The target was a putative HTH-type transcriptional regulator from bacteria, with this sequence: MKIMRRELAGESPIKLWREYRSLTQQELAKKAAISKPYLSQIETGKRQGKVETLSAIARALDVPLDVLVD

The starting binder was a nanobody, numbered here sequentially along its chain: QVQLVETGGGLVQAGGSLRLSCVASGGTFTIQLMGWFRQAPGKERDFVAGIYWGVDITYYQDSVKGRFTISRDNAKNTVYLQMNSLKPEDTAVYYCKARIRRPPGSVRGELVWGRGTLVTVSS

A model of the two together, with the target as the first chain:
Amino acid sequence: MKIMRRELAGESPIKLWREYRSLTQQELAKKAAISKPYLSQIETGKRQGKVETLSAIARALDVPLDVLVD
Amino acid sequence: QVQLVETGGGLVQAGGSLRLSCVASGGTFTIQLMGWFRQAPGKERDFVAGIYWGVDITYYQDSVKGRFTISRDNAKNTVYLQMNSLKPEDTAVYYCKARIRRPPGSVRGELVWGRGTLVTVSS
């Protein structure tokens, strides 16, 4: 498992877990009921996701919210 | 400025044990996750183990599984690495690394390295 190594290298935890679950941004955005551009901005750090949004993403990825909080 | 300071390195015989500590300090911040890396002479810095700060989820490089244990004390902003059954190939400078967030301002967490602590395992 290399997620934590890449996370400590600065990569987005949401991107890393999404890739681990083999989801595209479009697929994850749909599961989390958010737009793809909004998800892209959260993954790149251009926008900070609200707690409600991050919780929906965590449920969609089937991970605890705590592994996604920046 | 957040600083990470490692302690606990030293010289130990093969088969022995050491416990490393890394304390994060410097103003107001939250820790997202911490990990240990090591750099053997002539090698790149390599991931050893990591732990999330909010949940008990850990990861280990395969070569240290079963021998090393990462743990944390949230009240002290400290991560530990218990190293058992040490081998000469574990000889390296061990570095602590953290992803932290400093209010106000940063949208994404910051990465901070420690200064390193030398571990030498003799045969």
């Amino acid at each position: 498992m290399k997620i934590m190594r890449r996370e400590l290298a600065g990569e987005s935890p949401i991107k890393l877990w999404r890739e681990y679950r083999s989801l595209t941004q479009q697929e994850l955005a749909k599961k989390a009921a958010i737009s793809k551009p909004y998800l892209s901005q959260i993954e790149t750090g251009k926008r900070q996701g609200k707690v409600e949004t991050l919780s929906a993403i965590a449920r969609a990825l089937d991970v605890p919210l705590d592994v996604l909080v920046d | 400025q957040v600083q990470l300071v490692e302690t606990g390195g030293g010289l130990v015989q093969a088969g022995g044990s050491l416990r490393l500590s890394c304390v994060a300090s410097g103003g107001t911040f939250t820790i997202q996750l911490m990990g240990w890396f090591r750099q053997a002479p002539g090698k790149e810095r390599d991931f050893v183990a990591g732990i999330y700060w909010g949940v008990d989820i850990t990861y280990y490089q395969d070569s240290v599984k079963g021998r090393f244990t990462i743990s944390r004390d949230n009240a002290k902003n400290t991560v530990y690495l218990q190293m058992n059954s040490l081998k000469p190939e574990d000889t390296a400078v061990y570095y602590c690394k953290a992803r932290i967030r400093r209010p106000p301002g940063s949208v994404r967490g910051e990465l901070v390295w420690g200064r390193g602590t030398l571990v030498t395992v003799s045969s």

Every structure and binding outcome that follows was predicted by computation, and none was measured in an experiment.

The first trial made the mutation G109R in CDR3, and it was expected to reduce affinity. Gly109 had only grazed the target's Asp70. The arginine formed a salt bridge with it, and the binder's Gln32 gained a hydrogen bond to the backbone of target Val69. But nearby, binder Val107 and Arg108 lost contacts with target Ser12, Glu43 and Gly45, which may have outweighed the gains. The starting design remained the template, the design on which the next mutations were made.

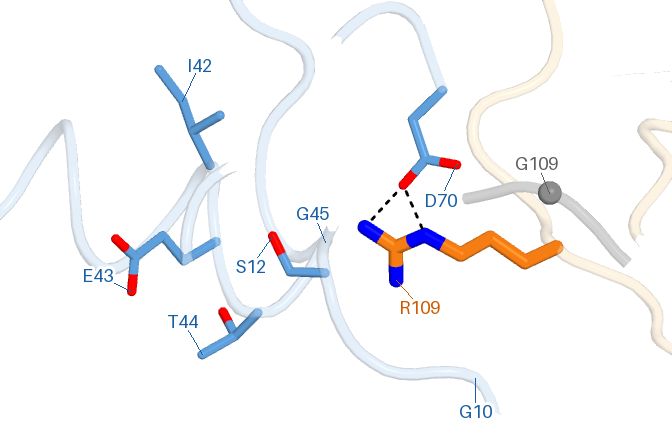
G109R near target Ser12, Glu43, Gly45 and Asp70, with the old side chain gray, the new one orange and the target's residues blue. Dashes in these pictures mark polar contacts in a single prediction; only those that persist from model to model count as bonds in the text.

Trial 2 combined G35I in CDR1, Y59W in CDR2 and L111F in CDR3, and was far inferior by the score. In the template, Gly35 had skimmed target Leu8, Tyr59 had rested on target Met1 and Met4, and Leu111 on target Leu8 and Ala9. The variant could not be placed reliably on the target. All three residues grew, so crowding was plausible, though no single mutation could be blamed.

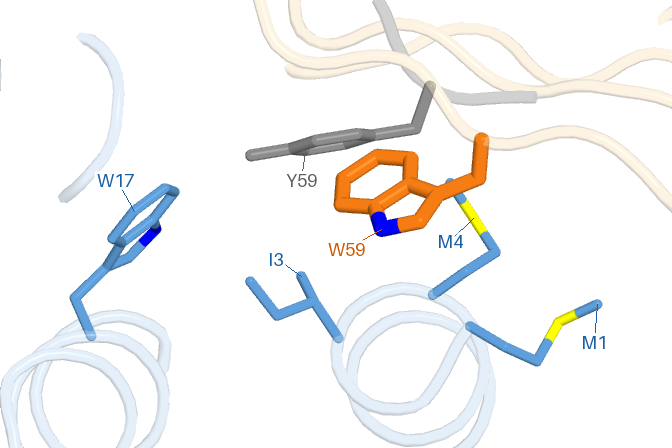
Y59W with target Met1, Ile3, Met4 and Trp17.

Next came G35S, G54A and G109I, together expected to reduce affinity greatly. These glycines, one in each CDR, had lain at the fringes of target Leu8, Asp66 and Asp70, respectively. No trustworthy complex emerged, and such faint contacts did not explain why. Perhaps one of the sites needed glycine's small size or flexibility.

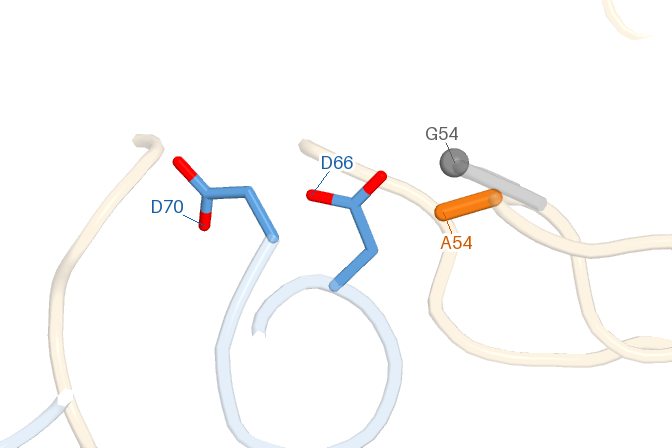
G54A beside target Asp66 and Asp70.

In trial 4, the CDR3 mutation R99K was expected to enhance affinity. Arg99 had hydrogen-bonded to the backbone of target Glu7 and Glu11 and formed a salt bridge with target Asp70. Lysine gave up the backbone bonds, but lay against Glu7 and paired with both Glu7 and Asp70. Placing its compact positive charge between two acids apparently outweighed that loss, along with some contacts shed by binder Tyr52 and Arg108. This design became the template.

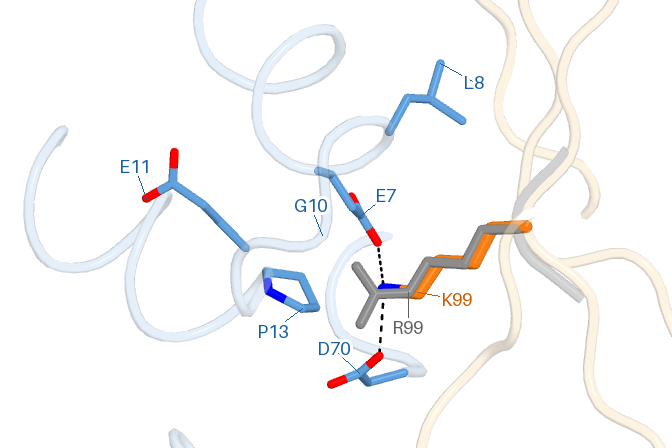
R99K among target Glu7, Leu8, Glu11 and Asp70.

At the same position, K99S proved far inferior by the score. Serine is short and uncharged, so it presumably could not replace the lysine's salt bridges to target Glu7 and Asp70. The prediction offered no dependable binding arrangement in which to check this.

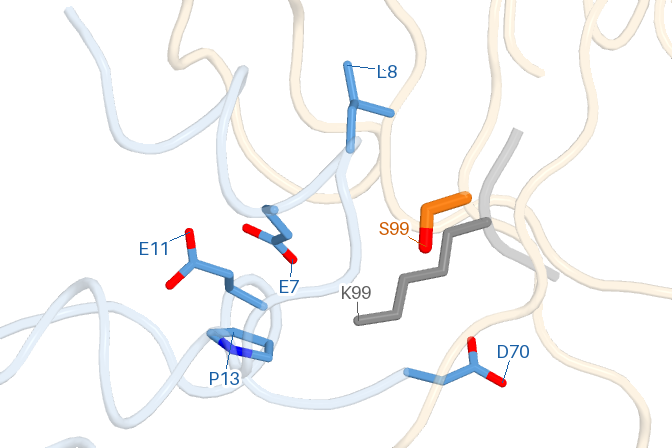
K99S with target Glu7, Glu11, Pro13 and Asp70.

Trial 6 tried G54T in CDR2, and predicted affinity was essentially unchanged. Where glycine had hardly reached target Asp66, threonine made a hydrogen bond to it. That bond may simply have replaced one to water, for little net gain. The mutation was not kept.

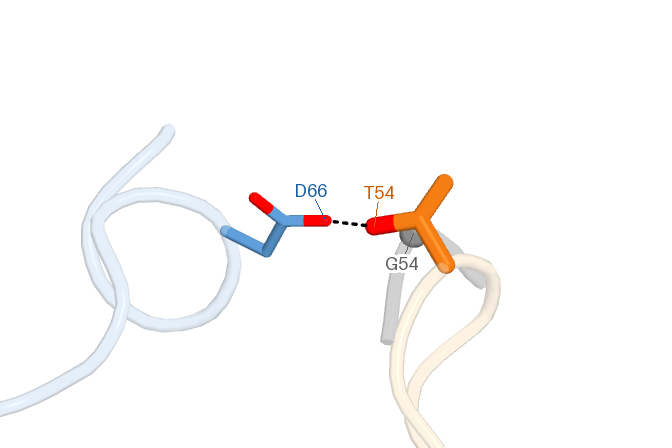
G54T next to target Asp66.

G54F likewise came out about level with the template by the score. The phenylalanine made no more than glancing contact with target Asp66, just as glycine had. Position 54 thus seemed to have room for quite different side chains while profiting from neither, and the template kept its glycine.

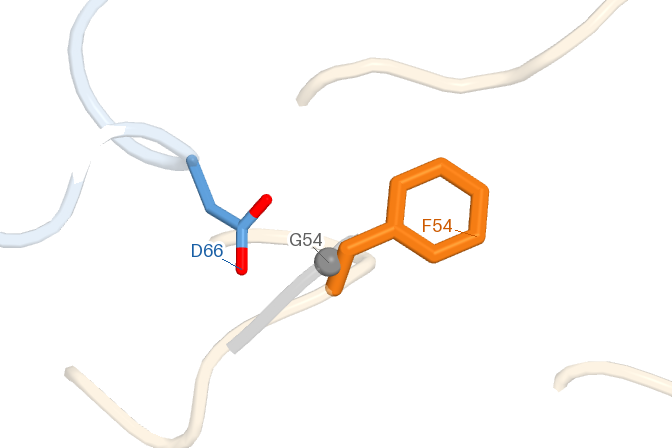
G54F next to target Asp66.

Trial 8 took L111F on its own, and it was expected to reduce affinity. Leucine had sat against target Leu8 and Ala9. The ring kept Leu8, but exchanged Ala9 for target Glu7 and Gly10. A broader footprint was therefore no guarantee of improvement, and this small hydrophobic patch seemed better suited to an aliphatic side chain.

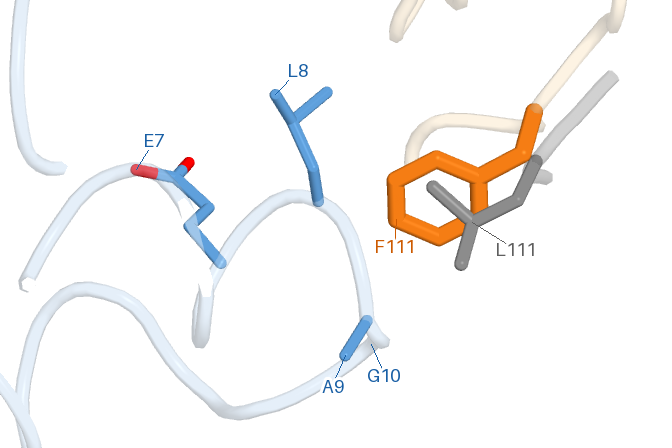
L111F alongside target Glu7, Leu8, Ala9 and Gly10.

The combination of L33V, I57M and G109S was far inferior by the score. In CDR1, Val33 still touched target Met4, Glu7 and Leu8, as leucine had. In CDR2, Met57 kept the contact with target Pro64 and added target Trp17, while Ser109 gained a hydrogen bond to target Asp70. The contacts did not account for the result. The shorter valine might have packed less snugly, but it was not tested alone.

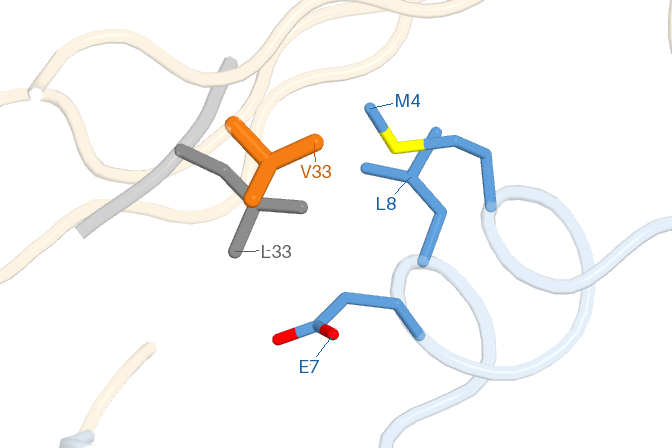
L33V facing target Met4, Glu7 and Leu8.

Trial 10 made K99Y, for which a large reduction in affinity was expected. The lysine's salt bridges to target Glu7 and Asp70 gave way to a complex too uncertain to interpret. Tyrosine has the reach that serine lacks but is also neutral, suggesting that position 99 needed a positive charge, as lysine and arginine both provide.

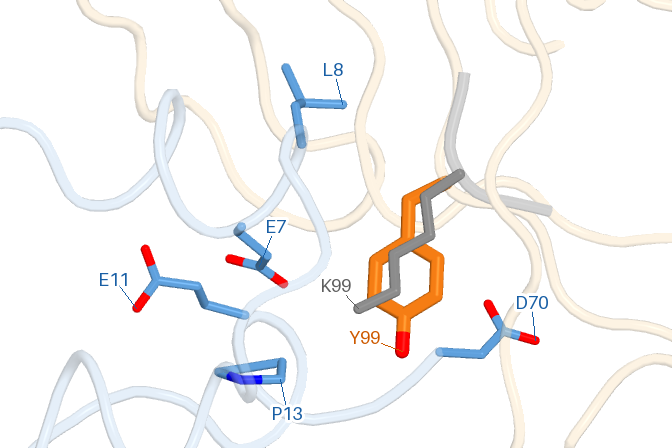
K99Y amid target Glu7, Glu11, Pro13 and Asp70.

With Y59I, the design was far inferior to the template by the score. Isoleucine touched the same target residues as tyrosine, Met1 and Met4, so the partners alone gave no explanation. Methionines pack well against aromatic faces, and a smaller, branched side chain may have been a poor substitute for the ring.

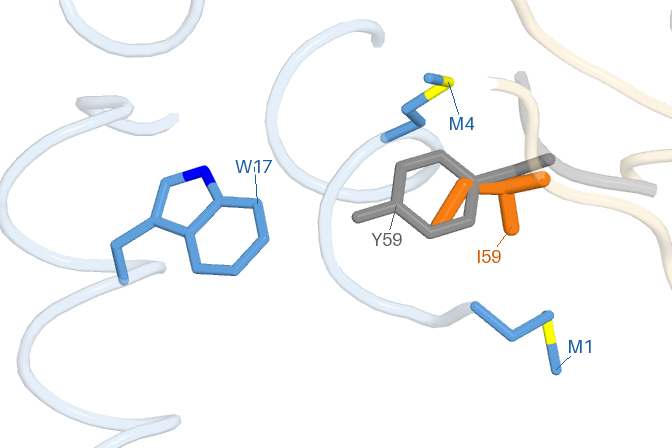
Y59I with target Met1, Met4 and Trp17.

Trial 12, R108Y in CDR3, was expected to reduce affinity sharply. In the template, Arg108 had merely leaned on target Gly45, yet the tyrosine variant found no convincing position on the target. That modest contact hardly explained so large an effect; the arginine's charge or its influence on the loop's shape may have mattered.

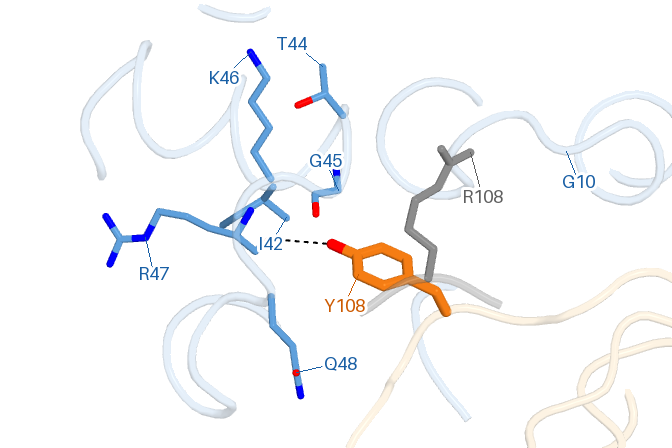
R108Y near target Thr44, Gly45, Lys46, Arg47 and Gln48.

Then L33V, V55I and L111I went in together, and the result was much inferior by the score. Binder Leu33 had covered target Met4, Glu7 and Leu8, Val55 had met target Asp66, and Leu111 had met target Leu8 and Ala9. The new contacts could not be modelled with confidence. L33V had now appeared in two poorly ranked combinations, which cast suspicion on it without isolating it.

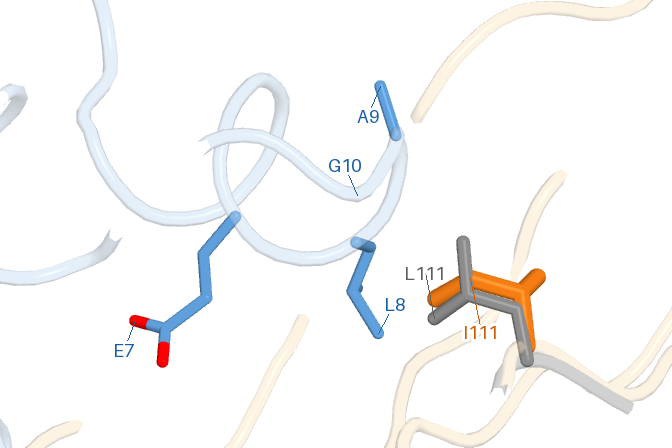
L111I beside target Glu7, Leu8, Ala9 and Gly10.

Trial 14 brought together Q32K, G109S and L111I, and was expected to enhance affinity. In CDR1, Gln32 had only brushed target Val69. Lysine formed salt bridges with target Glu7 and Asp70 and hydrogen bonds to the backbone of target Val67 and Val69. Ser109 settled against target Asp70, and Ile111 kept target Leu8 while releasing Ala9. Elsewhere, binder Arg101 gained a salt bridge to target Asp66 and bonds to the backbone of Asp66 and Val69, while binder Val55 slipped off Asp66. Another positive charge among these acids was an attractive explanation, but the credit belonged to the set, and all three mutations entered the template.

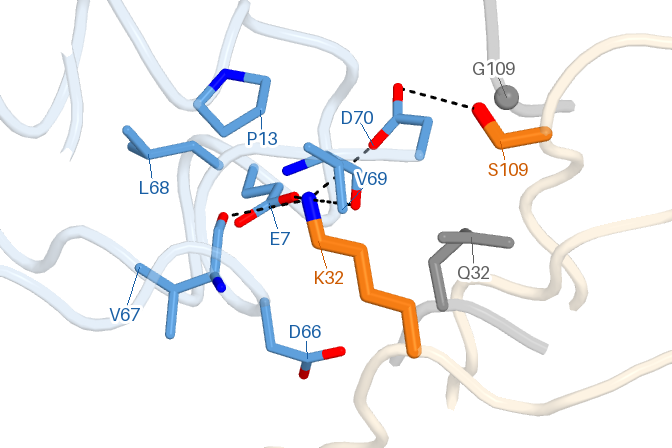
Q32K and G109S with target Glu7, Asp66, Val67, Val69 and Asp70.

T30R, in CDR1, was superior by the score to that new template. Neither threonine nor arginine made a lasting contact with the target, so any effect was probably indirect. Binder Lys32 now packed against target Val69, Val55 returned to target Asp66, and Arg102 hydrogen-bonded to target Gln48. Meanwhile, binder Arg101 lost its bond to the Asp66 backbone, and Ser109 left target Asp70. A shift in the loops or extra positive charge near an acidic surface could have helped. T30R was carried forward.

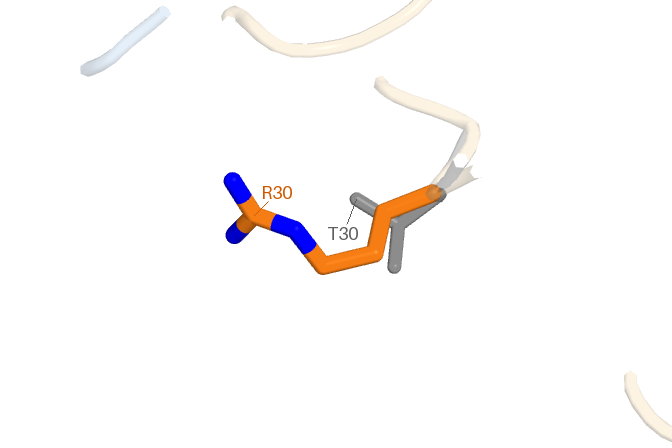
T30R, with no target residue close enough to be drawn.

Trial 16 joined G54S to two reversions, K99R and I111L, and affinity was expected to fall steeply. Ser54 came to rest on target Asp66, and Leu111 regained target Ala9. Arg99 recovered its bonds to the backbone of target Glu7 and Glu11, but lacked lysine's salt bridge to Glu7. Binder Arg101 also lost its links to target Asp66 and Val69, and Arg102 its bond to target Gln48. This fitted the earlier preference for lysine at 99, although three residues changed at once.

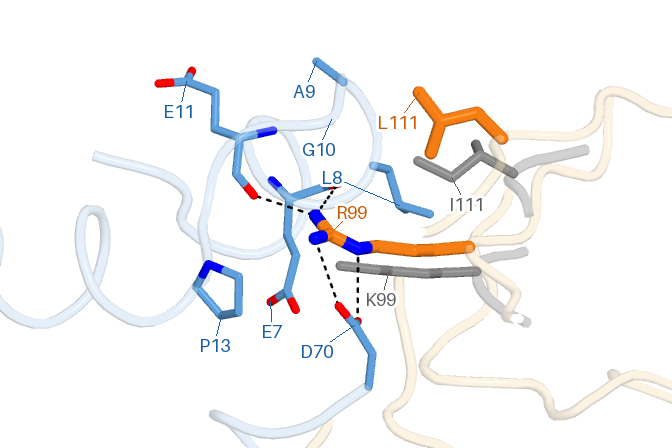
K99R and I111L around target Glu7, Leu8, Ala9, Glu11 and Asp70.

The CDR2 mutation Y52H left the design far inferior by the score. Tyr52 had packed against target Met4 and Val67 while hydrogen-bonding to target Glu7. With histidine, no binding mode was well supported. Its smaller, more polar ring probably could not do both jobs.

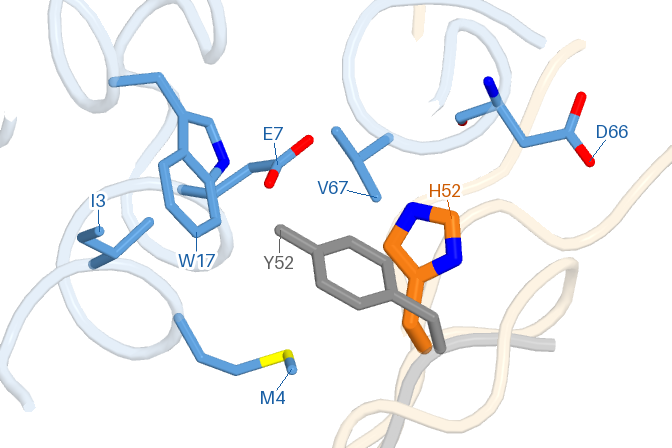
Y52H among target Met4, Glu7, Trp17 and Val67.

In trial 18, R101H was expected to reduce affinity substantially. Histidine stayed against target Asp70, but lost the arginine's salt bridge to target Asp66 and its bond to the backbone of target Val69. Binder Arg102 also let go of target Gln48. Shorter and mostly neutral, histidine seemed to lack the reach and charge for this acidic stretch.

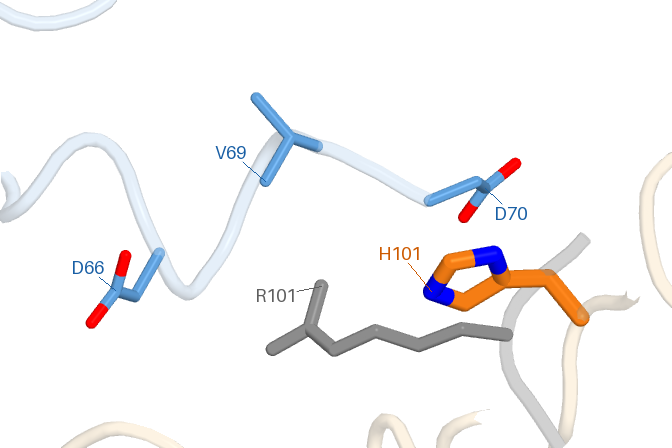
R101H with target Asp66, Val69 and Asp70.

K97Y, also in CDR3, ranked as far inferior by the score. Lys97 had lain along target Leu8 and donated a hydrogen bond to its backbone. The variant's placement was uncertain, but a bulky, rigid ring may have been unable to follow the path of the flexible lysine.

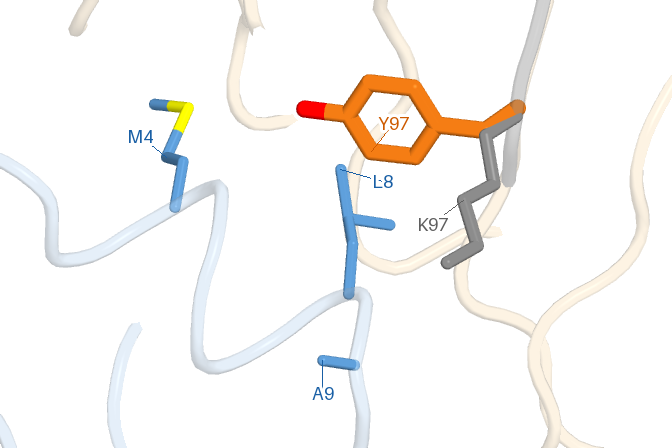
K97Y, laid onto the earlier design's pose, with target Met4, Leu8 and Ala9.

The best design overall was therefore the template from trial 15, carrying T30R, Q32K, R99K, G109S and L111I. It was far superior to the start by the score, and its interface was predicted with confidence.

Its sequence was: QVQLVETGGGLVQAGGSLRLSCVASGGTFRIKLMGWFRQAPGKERDFVAGIYWGVDITYYQDSVKGRFTISRDNAKNTVYLQMNSLKPEDTAVYYCKAKIRRPPGSVRSEIVWGRGTLVTVSS

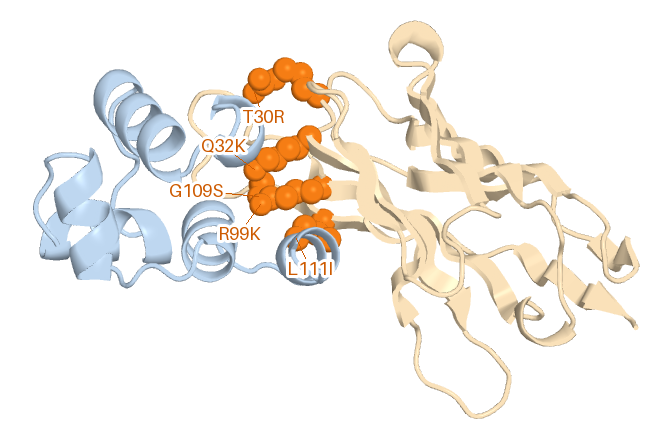
The whole final complex, with the target pale blue, the binder pale orange and the side chains that differ from the start as orange spheres.

So what did this target want from a binder? The predictions favored long, positively charged side chains facing its acids: binder Lys32 and Lys99 shared target Glu7 and Asp70, and binder Arg101 reached target Asp66. They also favored a close hydrophobic fit around target Met1, Met4 and Leu8, supplied by the binder's tyrosines at 52 and 59, Leu33, the framework's Phe37 and Phe47, and an aliphatic residue at 111, with Lys97 bonding to the target's backbone. Arginine at binder position 30 helped without a steady contact of its own, whereas position 54 was indifferent to both single mutations tried.

On the binder, the predictions argued against neutral replacements at 97, 99, 101 and 108, smaller side chains at 52 and 59, arginine at 109 and phenylalanine at 111. Shortening Leu33 or enlarging Gly35 also looked risky, although those mutations were only ever seen in combination.